# Mutating a nanobody against Kribbella shikimate kinase

The target is shikimate kinase from Kribbella.

Target sequence: MSKAPGSESASILWIGGPAAAGKTTVGRLLARKHGLLWYSVDAHAFDHEKRAAAAGLHVLGTGPGDFDRRPMIMEDVQSLSVRTSVVVEGAQVTPRMAGVAGNAVWLMPSREEQLARLERRHPEGVHKDYVWGWELVQSQVEGTGASVVVVDGQTVEQTVRAVEQRFSAILASCPAARTTAERQSLLRVSNRRLADQATERLRLGHHRRRGNHAVQAFDCECGRTDCTAVVELAIEEATPALAQSPPSIFAPEHS

Starting nanobody, numbered sequentially rather than by an antibody scheme: EVQLLESGGGEVQPGGSLRLSCAASGFTLSGFFMSWYRQAPGKQREWVSVIAFEGQTFYAESVKGRFTISRDNAKNTLYLQMSSLRAEDTAVYYCAKTYISADFTPNEEYNYWGQGTLVTVKP

Predicted complex (target, then binder):
Amino acid sequence: MSKAPGSESASILWIGGPAAAGKTTVGRLLARKHGLLWYSVDAHAFDHEKRAAAAGLHVLGTGPGDFDRRPMIMEDVQSLSVRTSVVVEGAQVTPRMAGVAGNAVWLMPSREEQLARLERRHPEGVHKDYVWGWELVQSQVEGTGASVVVVDGQTVEQTVRAVEQRFSAILASCPAARTTAERQSLLRVSNRRLADQATERLRLGHHRRRGNHAVQAFDCECGRTDCTAVVELAIEEATPALAQSPPSIFAPEHS
Amino acid sequence: EVQLLESGGGEVQPGGSLRLSCAASGFTLSGFFMSWYRQAPGKQREWVSVIAFEGQTFYAESVKGRFTISRDNAKNTLYLQMSSLRAEDTAVYYCAKTYISADFTPNEEYNYWGQGTLVTVKP
Repeated sequence: MSKAPGSESASILWIGGPAAAGKTTVGRLLARKHGLLWYSVDAHAFDHEKRAAAAGLHVLGTGPGDFDRRPMIMEDVQSLSVRTSVVVEGAQVTPRMAGVAGNAVWLMPSREEQLARLERRHPEGVHKDYVWGWELVQSQVEGTGASVVVVDGQTVEQTVRAVEQRFSAILASCPAARTTAERQSLLRVSNRRLADQATERLRLGHHRRRGNHAVQAFDCECGRTDCTAVVELAIEEATPALAQSPPSIFAPEHS
Repeated sequence: EVQLLESGGGEVQPGGSLRLSCAASGFTLSGFFMSWYRQAPGKQREWVSVIAFEGQTFYAESVKGRFTISRDNAKNTLYLQMSSLRAEDTAVYYCAKTYISADFTPNEEYNYWGQGTLVTVKP
């Protein structure tokens, strides 16, 4: 009845943190390197909005993020049909939701580093009065025993290694994709989610706003553990590419 | 239809207190971030306070320790208890259903706003 150490039961690895903490990049790379499913909270936002509207919660319809999505994140994670473990990343990941027992980390920049990263994203400026989102995450983490990785002065690679160290016990034993074909299947699942979200952004006029070509970045589906490549496709190109089997959205150097 | 109706403004002497109320309809406010903003004559609207989904509260530095945001979920009403009022607190106060992106970045252009209630602190 009890599970032995190293059993094949799926694990959930949680990555929280405020805007510009590097959660998406680190979560994506961790999942790719270790053969895990990548669950991006942001990539499920329109699905969550539709479900909330169907349940009678008023939402703005202008895009995700104006309501508490954590119950739906839990429902999604608990209902995943993949046999591998999953990396869940997003700002709405809290210690109360994820626990603090070696299965969760919070990536935390200093306020100064967060602002600097946001200003690089937004050359038109970032109002300092909108920093309370950082304070909210800090308040959720402070005093809980949560594992924090301070990201100031770190490269992406250094942050990934720091997260790997915090997850070392789980990564040693969790179910993971073992073959190239299995890794390709997980990448296709994530890429379909990205395409679905991009299609909703296009329908609502949010995606890219330029109007000529709506584009979306996808993970290269080569299945190699050392590949970090992203493949940008126009949305109209992505639909037929995602219909192909086996998965074949490849960076040019992997053809 | 989302509506936010502020009340409780008025004139007060320096050092005095007021309690602002914001009755919400068309949504259940406990599921959202809710805020107070204010706008003094000739100035830009500025953030005053926010209450998060789980009840955490945050304040602009200029009001910290003097103002308290709260809500009554049964009445679907947001409050701002103001004390130790100063002349600089004179403004129209706005209740807002707060837009926040999935990574907790606000954008007040997407807020739903009430009509405002005037608070005047006599010189």

All structures and mutation effects here come from computer predictions, not measurements.

## Step 1: Phe33→Met

Phe33→Met in the binder's CDR1 is predicted to make little difference, so the starting design remains the baseline, the best design so far. Phenylalanine rests against target Trp132 and Leu136. Methionine keeps Trp132, lets go of Leu136 and forms a backbone hydrogen bond with target Asp66, while binder Ile100 loses its own. These changes may roughly cancel.

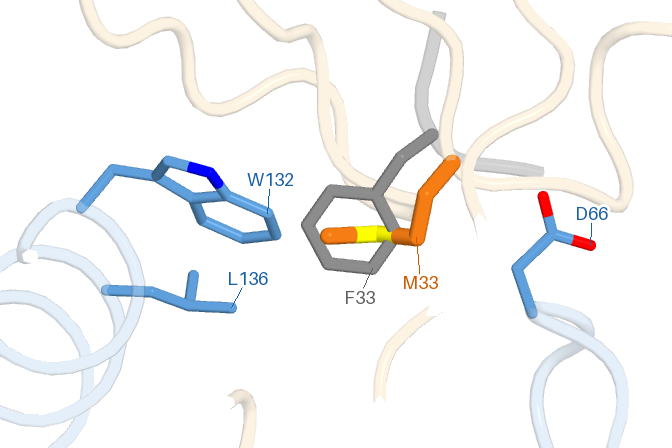
Phe33→Met, with the old side chain in gray, the new one in orange, and target Asp66, Trp132 and Leu136 in blue. Throughout, dashed lines are the polar contacts of just the one model drawn; a bond that most other predictions lack is treated as absent in the text.

## Step 2: Gln56→Thr and Ala102→Ile

Together, Gln56→Thr in CDR2 and Ala102→Ile in CDR3 give a large predicted loss. The shorter threonine hardly reaches target Leu136, which glutamine lay against. Where alanine only skimmed the surface, isoleucine presses on target Asp42 and makes a backbone hydrogen bond to Gln92. Either the weaker leucine contact or a greasy group beside an acid could be responsible.

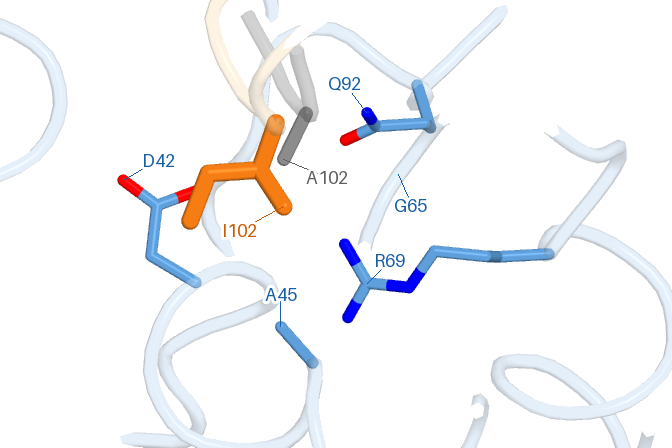
Ala102→Ile beside target Asp42, Arg69 and Gln92.

## Step 3: Phe58→Lys

Phe58→Lys in CDR2 is expected to hurt. The ring covers target Trp132, Glu135 and Leu136. Lysine still meets Trp132 and forms a salt bridge with Glu135, but loses Leu136. Apparently the charge pair cannot replace a broad hydrophobic face.

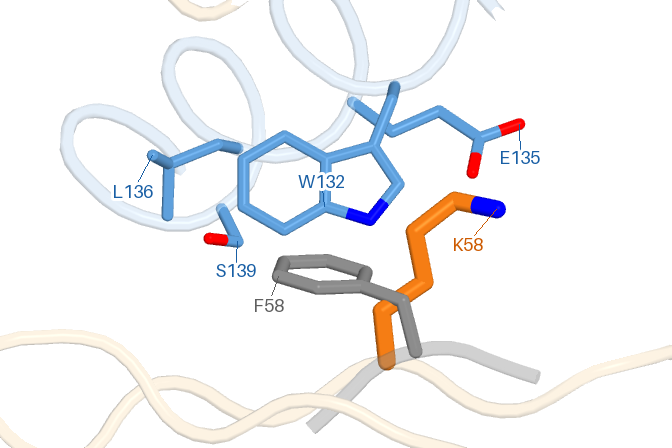
Phe58→Lys with target Trp132, Glu135 and Leu136.

## Step 4: Val50→Tyr

A large predicted loss follows Val50→Tyr in CDR2. Valine sits against target Trp132, and a much bigger ring may not fit there. The mutant cannot be placed reliably on the target, so crowding is only a guess.

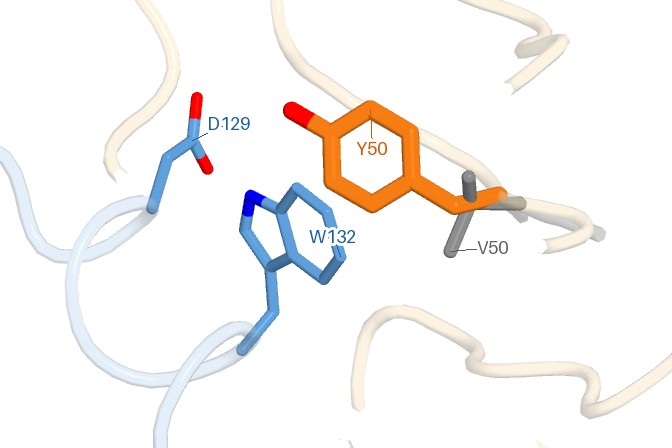
Val50→Tyr near target Asp129 and Trp132.

## Step 5: Ala52→Lys and Tyr112→Arg

Combining Ala52→Lys in CDR2 with Tyr112→Arg in CDR3 is expected to hurt badly. In the baseline, alanine grazes target Leu136 and tyrosine leans on target Leu60. Long, charged side chains plausibly make poor neighbors for these leucines, but there is no dependable model of the mutant complex, and neither mutation is tested alone.

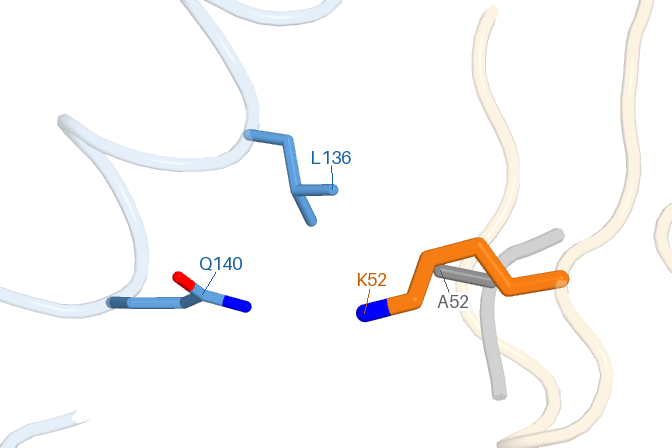
Ala52→Lys near target Leu136 and Gln140.

## Step 6: Phe53→His and Phe58→Met

The CDR2 pair Phe53→His and Phe58→Met brings a steep predicted loss. Histidine keeps target Asp68 but gives up Phe67, while methionine keeps target Glu135 and Leu136 but gives up Trp132. Each mutation removes a contact between aromatic rings, a likely cost, though their shares cannot be separated.

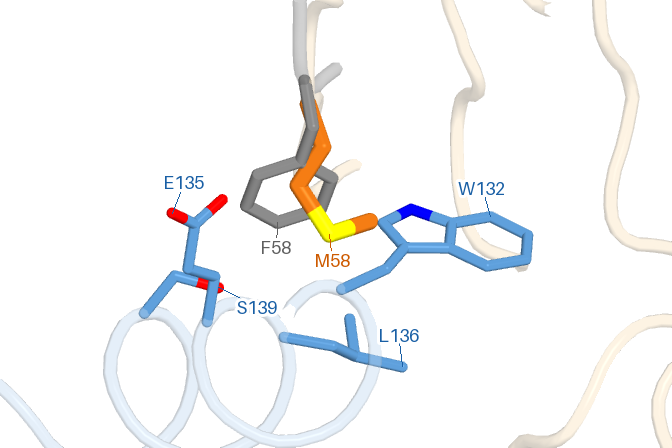
Phe58→Met alongside target Trp132, Glu135 and Leu136.

## Step 7: Gly26→Leu and Phe53→Lys

With Gly26→Leu in CDR1 and Phe53→Lys in CDR2, the predicted loss is large. Glycine only brushes target His58, whereas phenylalanine lies against target Phe67 and Asp68. That makes removal of the ring the likelier cause, but the mutant's placement is too uncertain to check.

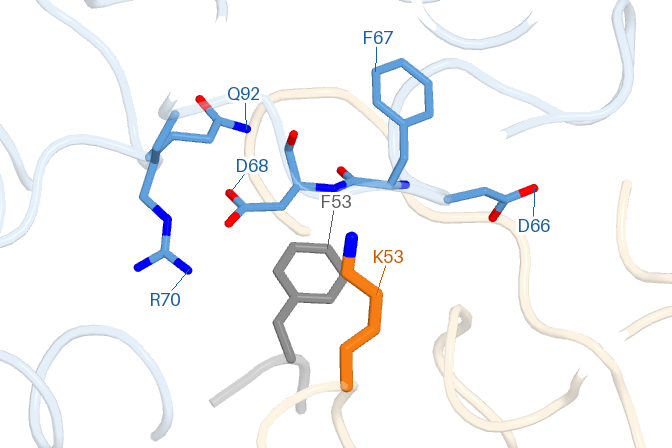
Phe53→Lys near target Phe67, Asp68 and Arg70.

## Step 8: Lys97→Tyr

Lys97→Tyr in CDR3 is predicted to be about neutral and is not kept. A salt bridge with target Asp66 gives way to packing against target Leu60, and binder Ile100 loses its backbone bond to Asp66. The salt bridge seems replaceable, at least when another contact is on offer.

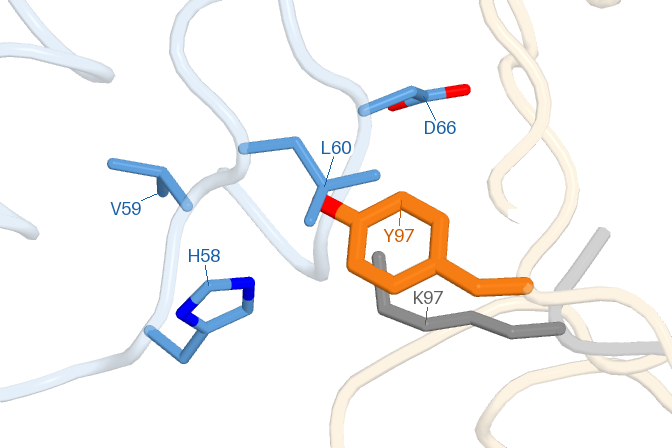
Lys97→Tyr with target Leu60 and Asp66.

## Step 9: Gly31→Ala

Gly31→Ala in CDR1 is expected neither to help nor to hurt. Glycine makes only glancing contact with target Asp66, Phe67 and Asp68. Alanine gains a backbone hydrogen bond with Asp68, perhaps offset by binder Lys97 losing its salt bridge to Asp66. The baseline stands.

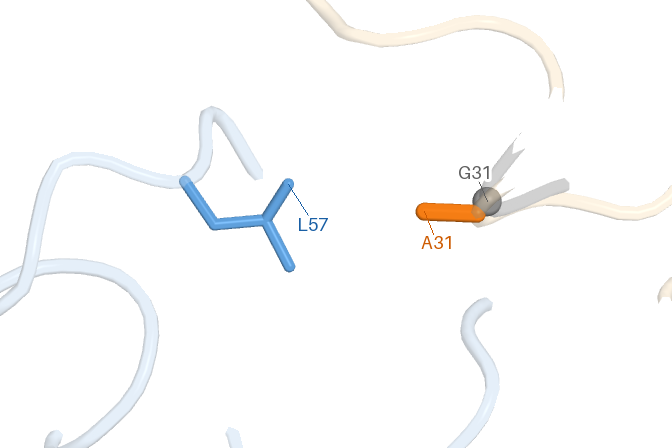
Gly31→Ala near target Leu57.

## Step 10: Val50→Asp and Ile100→Leu

Making both Val50→Asp in CDR2 and Ile100→Leu in CDR3 is expected to hurt a great deal. Aspartate nearly loses valine's contact with target Trp132. Leucine retains isoleucine's packing on that ring, while its backbone hydrogen bond shifts from target Asp66 to Gly65. Putting a charge at a hydrophobic contact is the more obvious suspect, although the pair does not prove it.

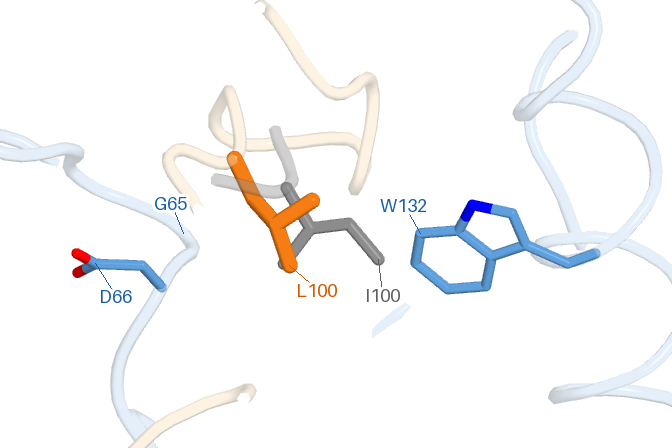
Ile100→Leu among target Gly65, Asp66 and Trp132.

## Step 11: Phe33→Arg

Phe33→Arg in CDR1 comes out as a predicted loss. Arginine keeps target Trp132 and forms a salt bridge with Asp66, but the contact with target Leu136 goes, as does binder Ile100's backbone bond to Asp66. Methionine lost those too without a penalty. The difference may be that arginine brings charge into a hydrophobic patch and lacks methionine's replacement backbone bond.

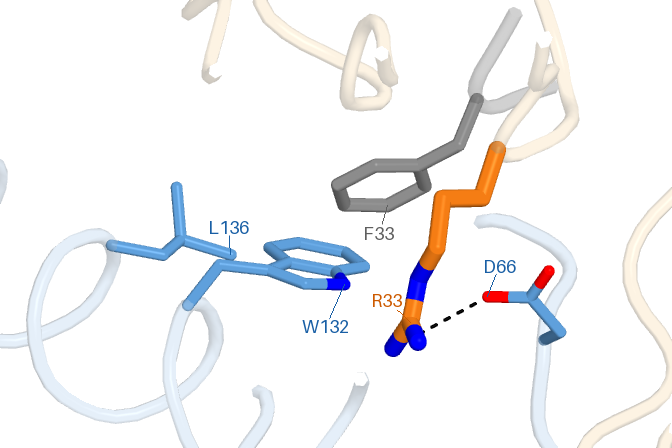
Phe33→Arg with target Asp66, Trp132 and Leu136.

## Step 12: Glu54→Asp and Phe104→Gly

Glu54→Asp in CDR2 and Phe104→Gly in CDR3 are jointly expected to hurt. Glutamate forms salt bridges with target Arg70 and Arg96, while aspartate, equally charged but shorter, holds no stable contact. Glycine surrenders the ring's packing against target Ala91, Gln92, Leu136 and Val137, leaving a faint touch on Ala91. Either shortening could account for the result.

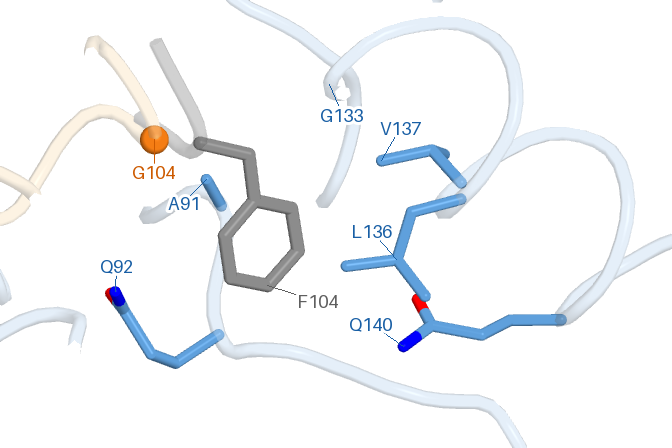
Phe104→Gly beside target Ala91, Gln92, Leu136 and Val137.

## Step 13: Gly26→Lys

No appreciable change is predicted for Gly26→Lys in CDR1, so the baseline is still the starting design. Glycine scarcely meets target His58, and lysine finds no lasting partner. The position probably lies too far out for lysine to matter.

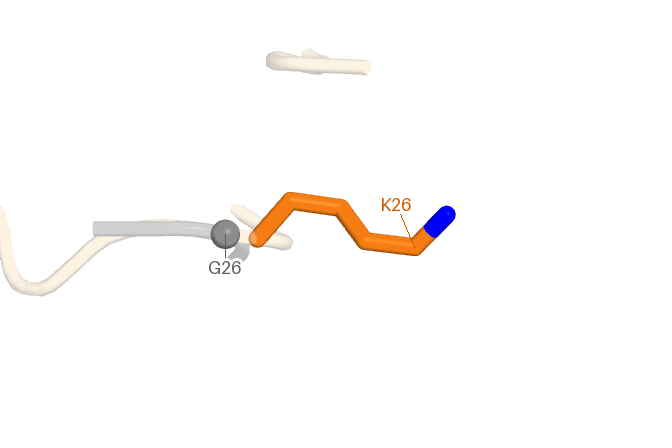
Gly26→Lys, with no target residue close enough to be drawn.

## Step 14: Phe53→Tyr and Ala102→Asp

Phe53→Tyr in CDR2 and Ala102→Asp in CDR3 yield a predicted gain, and both enter the baseline. Tyrosine preserves the ring's contacts with target Phe67 and Asp68. Aspartate engages more closely than alanine, with a backbone hydrogen bond to target Gln92, but it also sits against the like-charged target Asp42. Isoleucine made the same hydrogen bond in step 2, so the contacts do not readily explain the gain, and neither mutation can take sole credit.

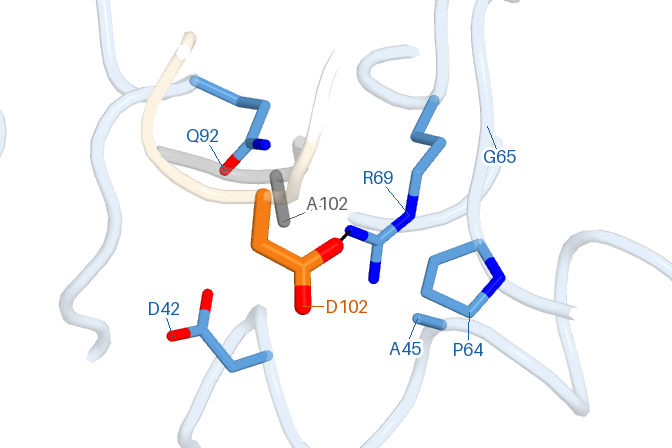
Ala102→Asp near target Asp42, Arg69 and Gln92.

## Step 15: Phe33→Tyr

Phe33→Tyr in CDR1 is expected to help and is carried forward. Tyrosine holds on to target Trp132 and Leu136 while adding packing and a backbone hydrogen bond with target Asp66. Unlike methionine or arginine, it reaches Asp66 without sacrificing Leu136, which may explain its advantage. Binder Asp102 also leaves target Asp42 and meets Phe46, possibly easing repulsion.

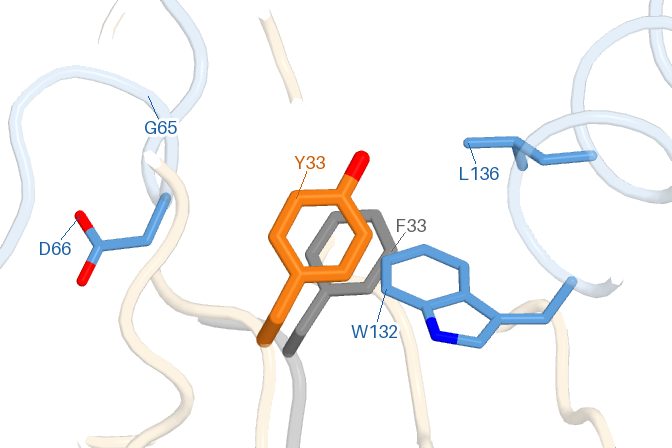
Phe33→Tyr with target Gly65, Asp66, Trp132 and Leu136.

## Step 16: Asp102→Gly

Asp102→Gly in CDR3 produces a predicted loss, so aspartate stays. In the current baseline it rests on target Phe46, hydrogen-bonds to Gln197 and forms a salt bridge with Arg201. Glycine offers only a backbone hydrogen bond to target Gln92, and binder Tyr110 loses contact with target His206. This suggests that the acidic side chain contributes here, though glycine's flexibility could also matter.

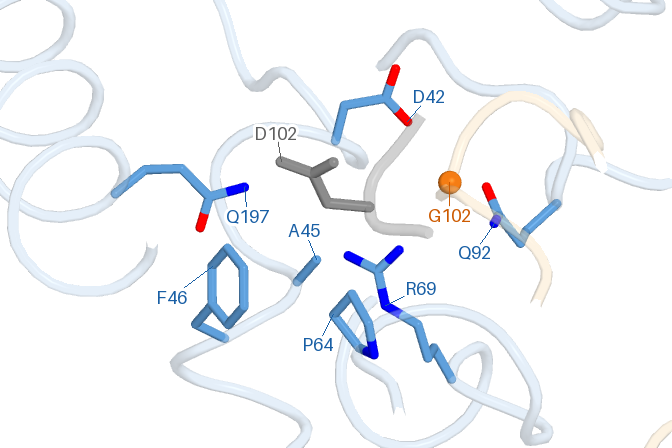
Asp102→Gly near target Phe46, Gln92 and Gln197.

## The resulting design

The best design carries Phe33→Tyr, Phe53→Tyr and Ala102→Asp. It shows a large predicted gain over the start, and its interface is modelled with confidence.

Final sequence: EVQLLESGGGEVQPGGSLRLSCAASGFTLSGFYMSWYRQAPGKQREWVSVIAYEGQTFYAESVKGRFTISRDNAKNTLYLQMSSLRAEDTAVYYCAKTYISDDFTPNEEYNYWGQGTLVTVKP

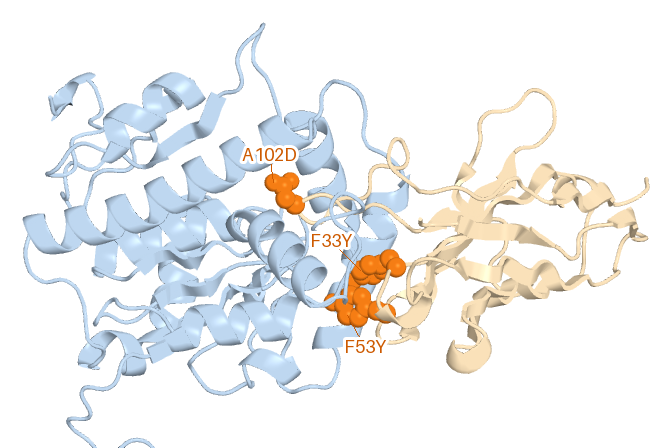
The whole final complex, with the target in pale blue, the binder in pale orange and the side chains that differ from the start as orange spheres.

## What this target wants from a binder

The predictions favor hydrophobic cover over target Trp132 and Leu136, supplied by binder Tyr33, Trp47, Val50, Phe58, Ile100, Phe104 and Pro106. Of the residues tried, tyrosine does best at binder position 33, phenylalanine at 58 and compact valine at 50. Position 53 appears to want a phenylalanine or tyrosine ring against target Phe67.

They also favor acids that reach the target's arginines: binder Glu54 for Arg70 and Arg96, and binder Asp102 for Arg201. Binder positions 26, 31 and 97 each tolerate a substitution without predicted benefit.

The single mutations argue against positive charge at binder positions 33 and 58, even when it makes a salt bridge, and against a bulky ring at 50 or glycine at 102. Less directly, the paired mutations warn against charge at 50, shortening Glu54, or stripping the ring from 53 or 104.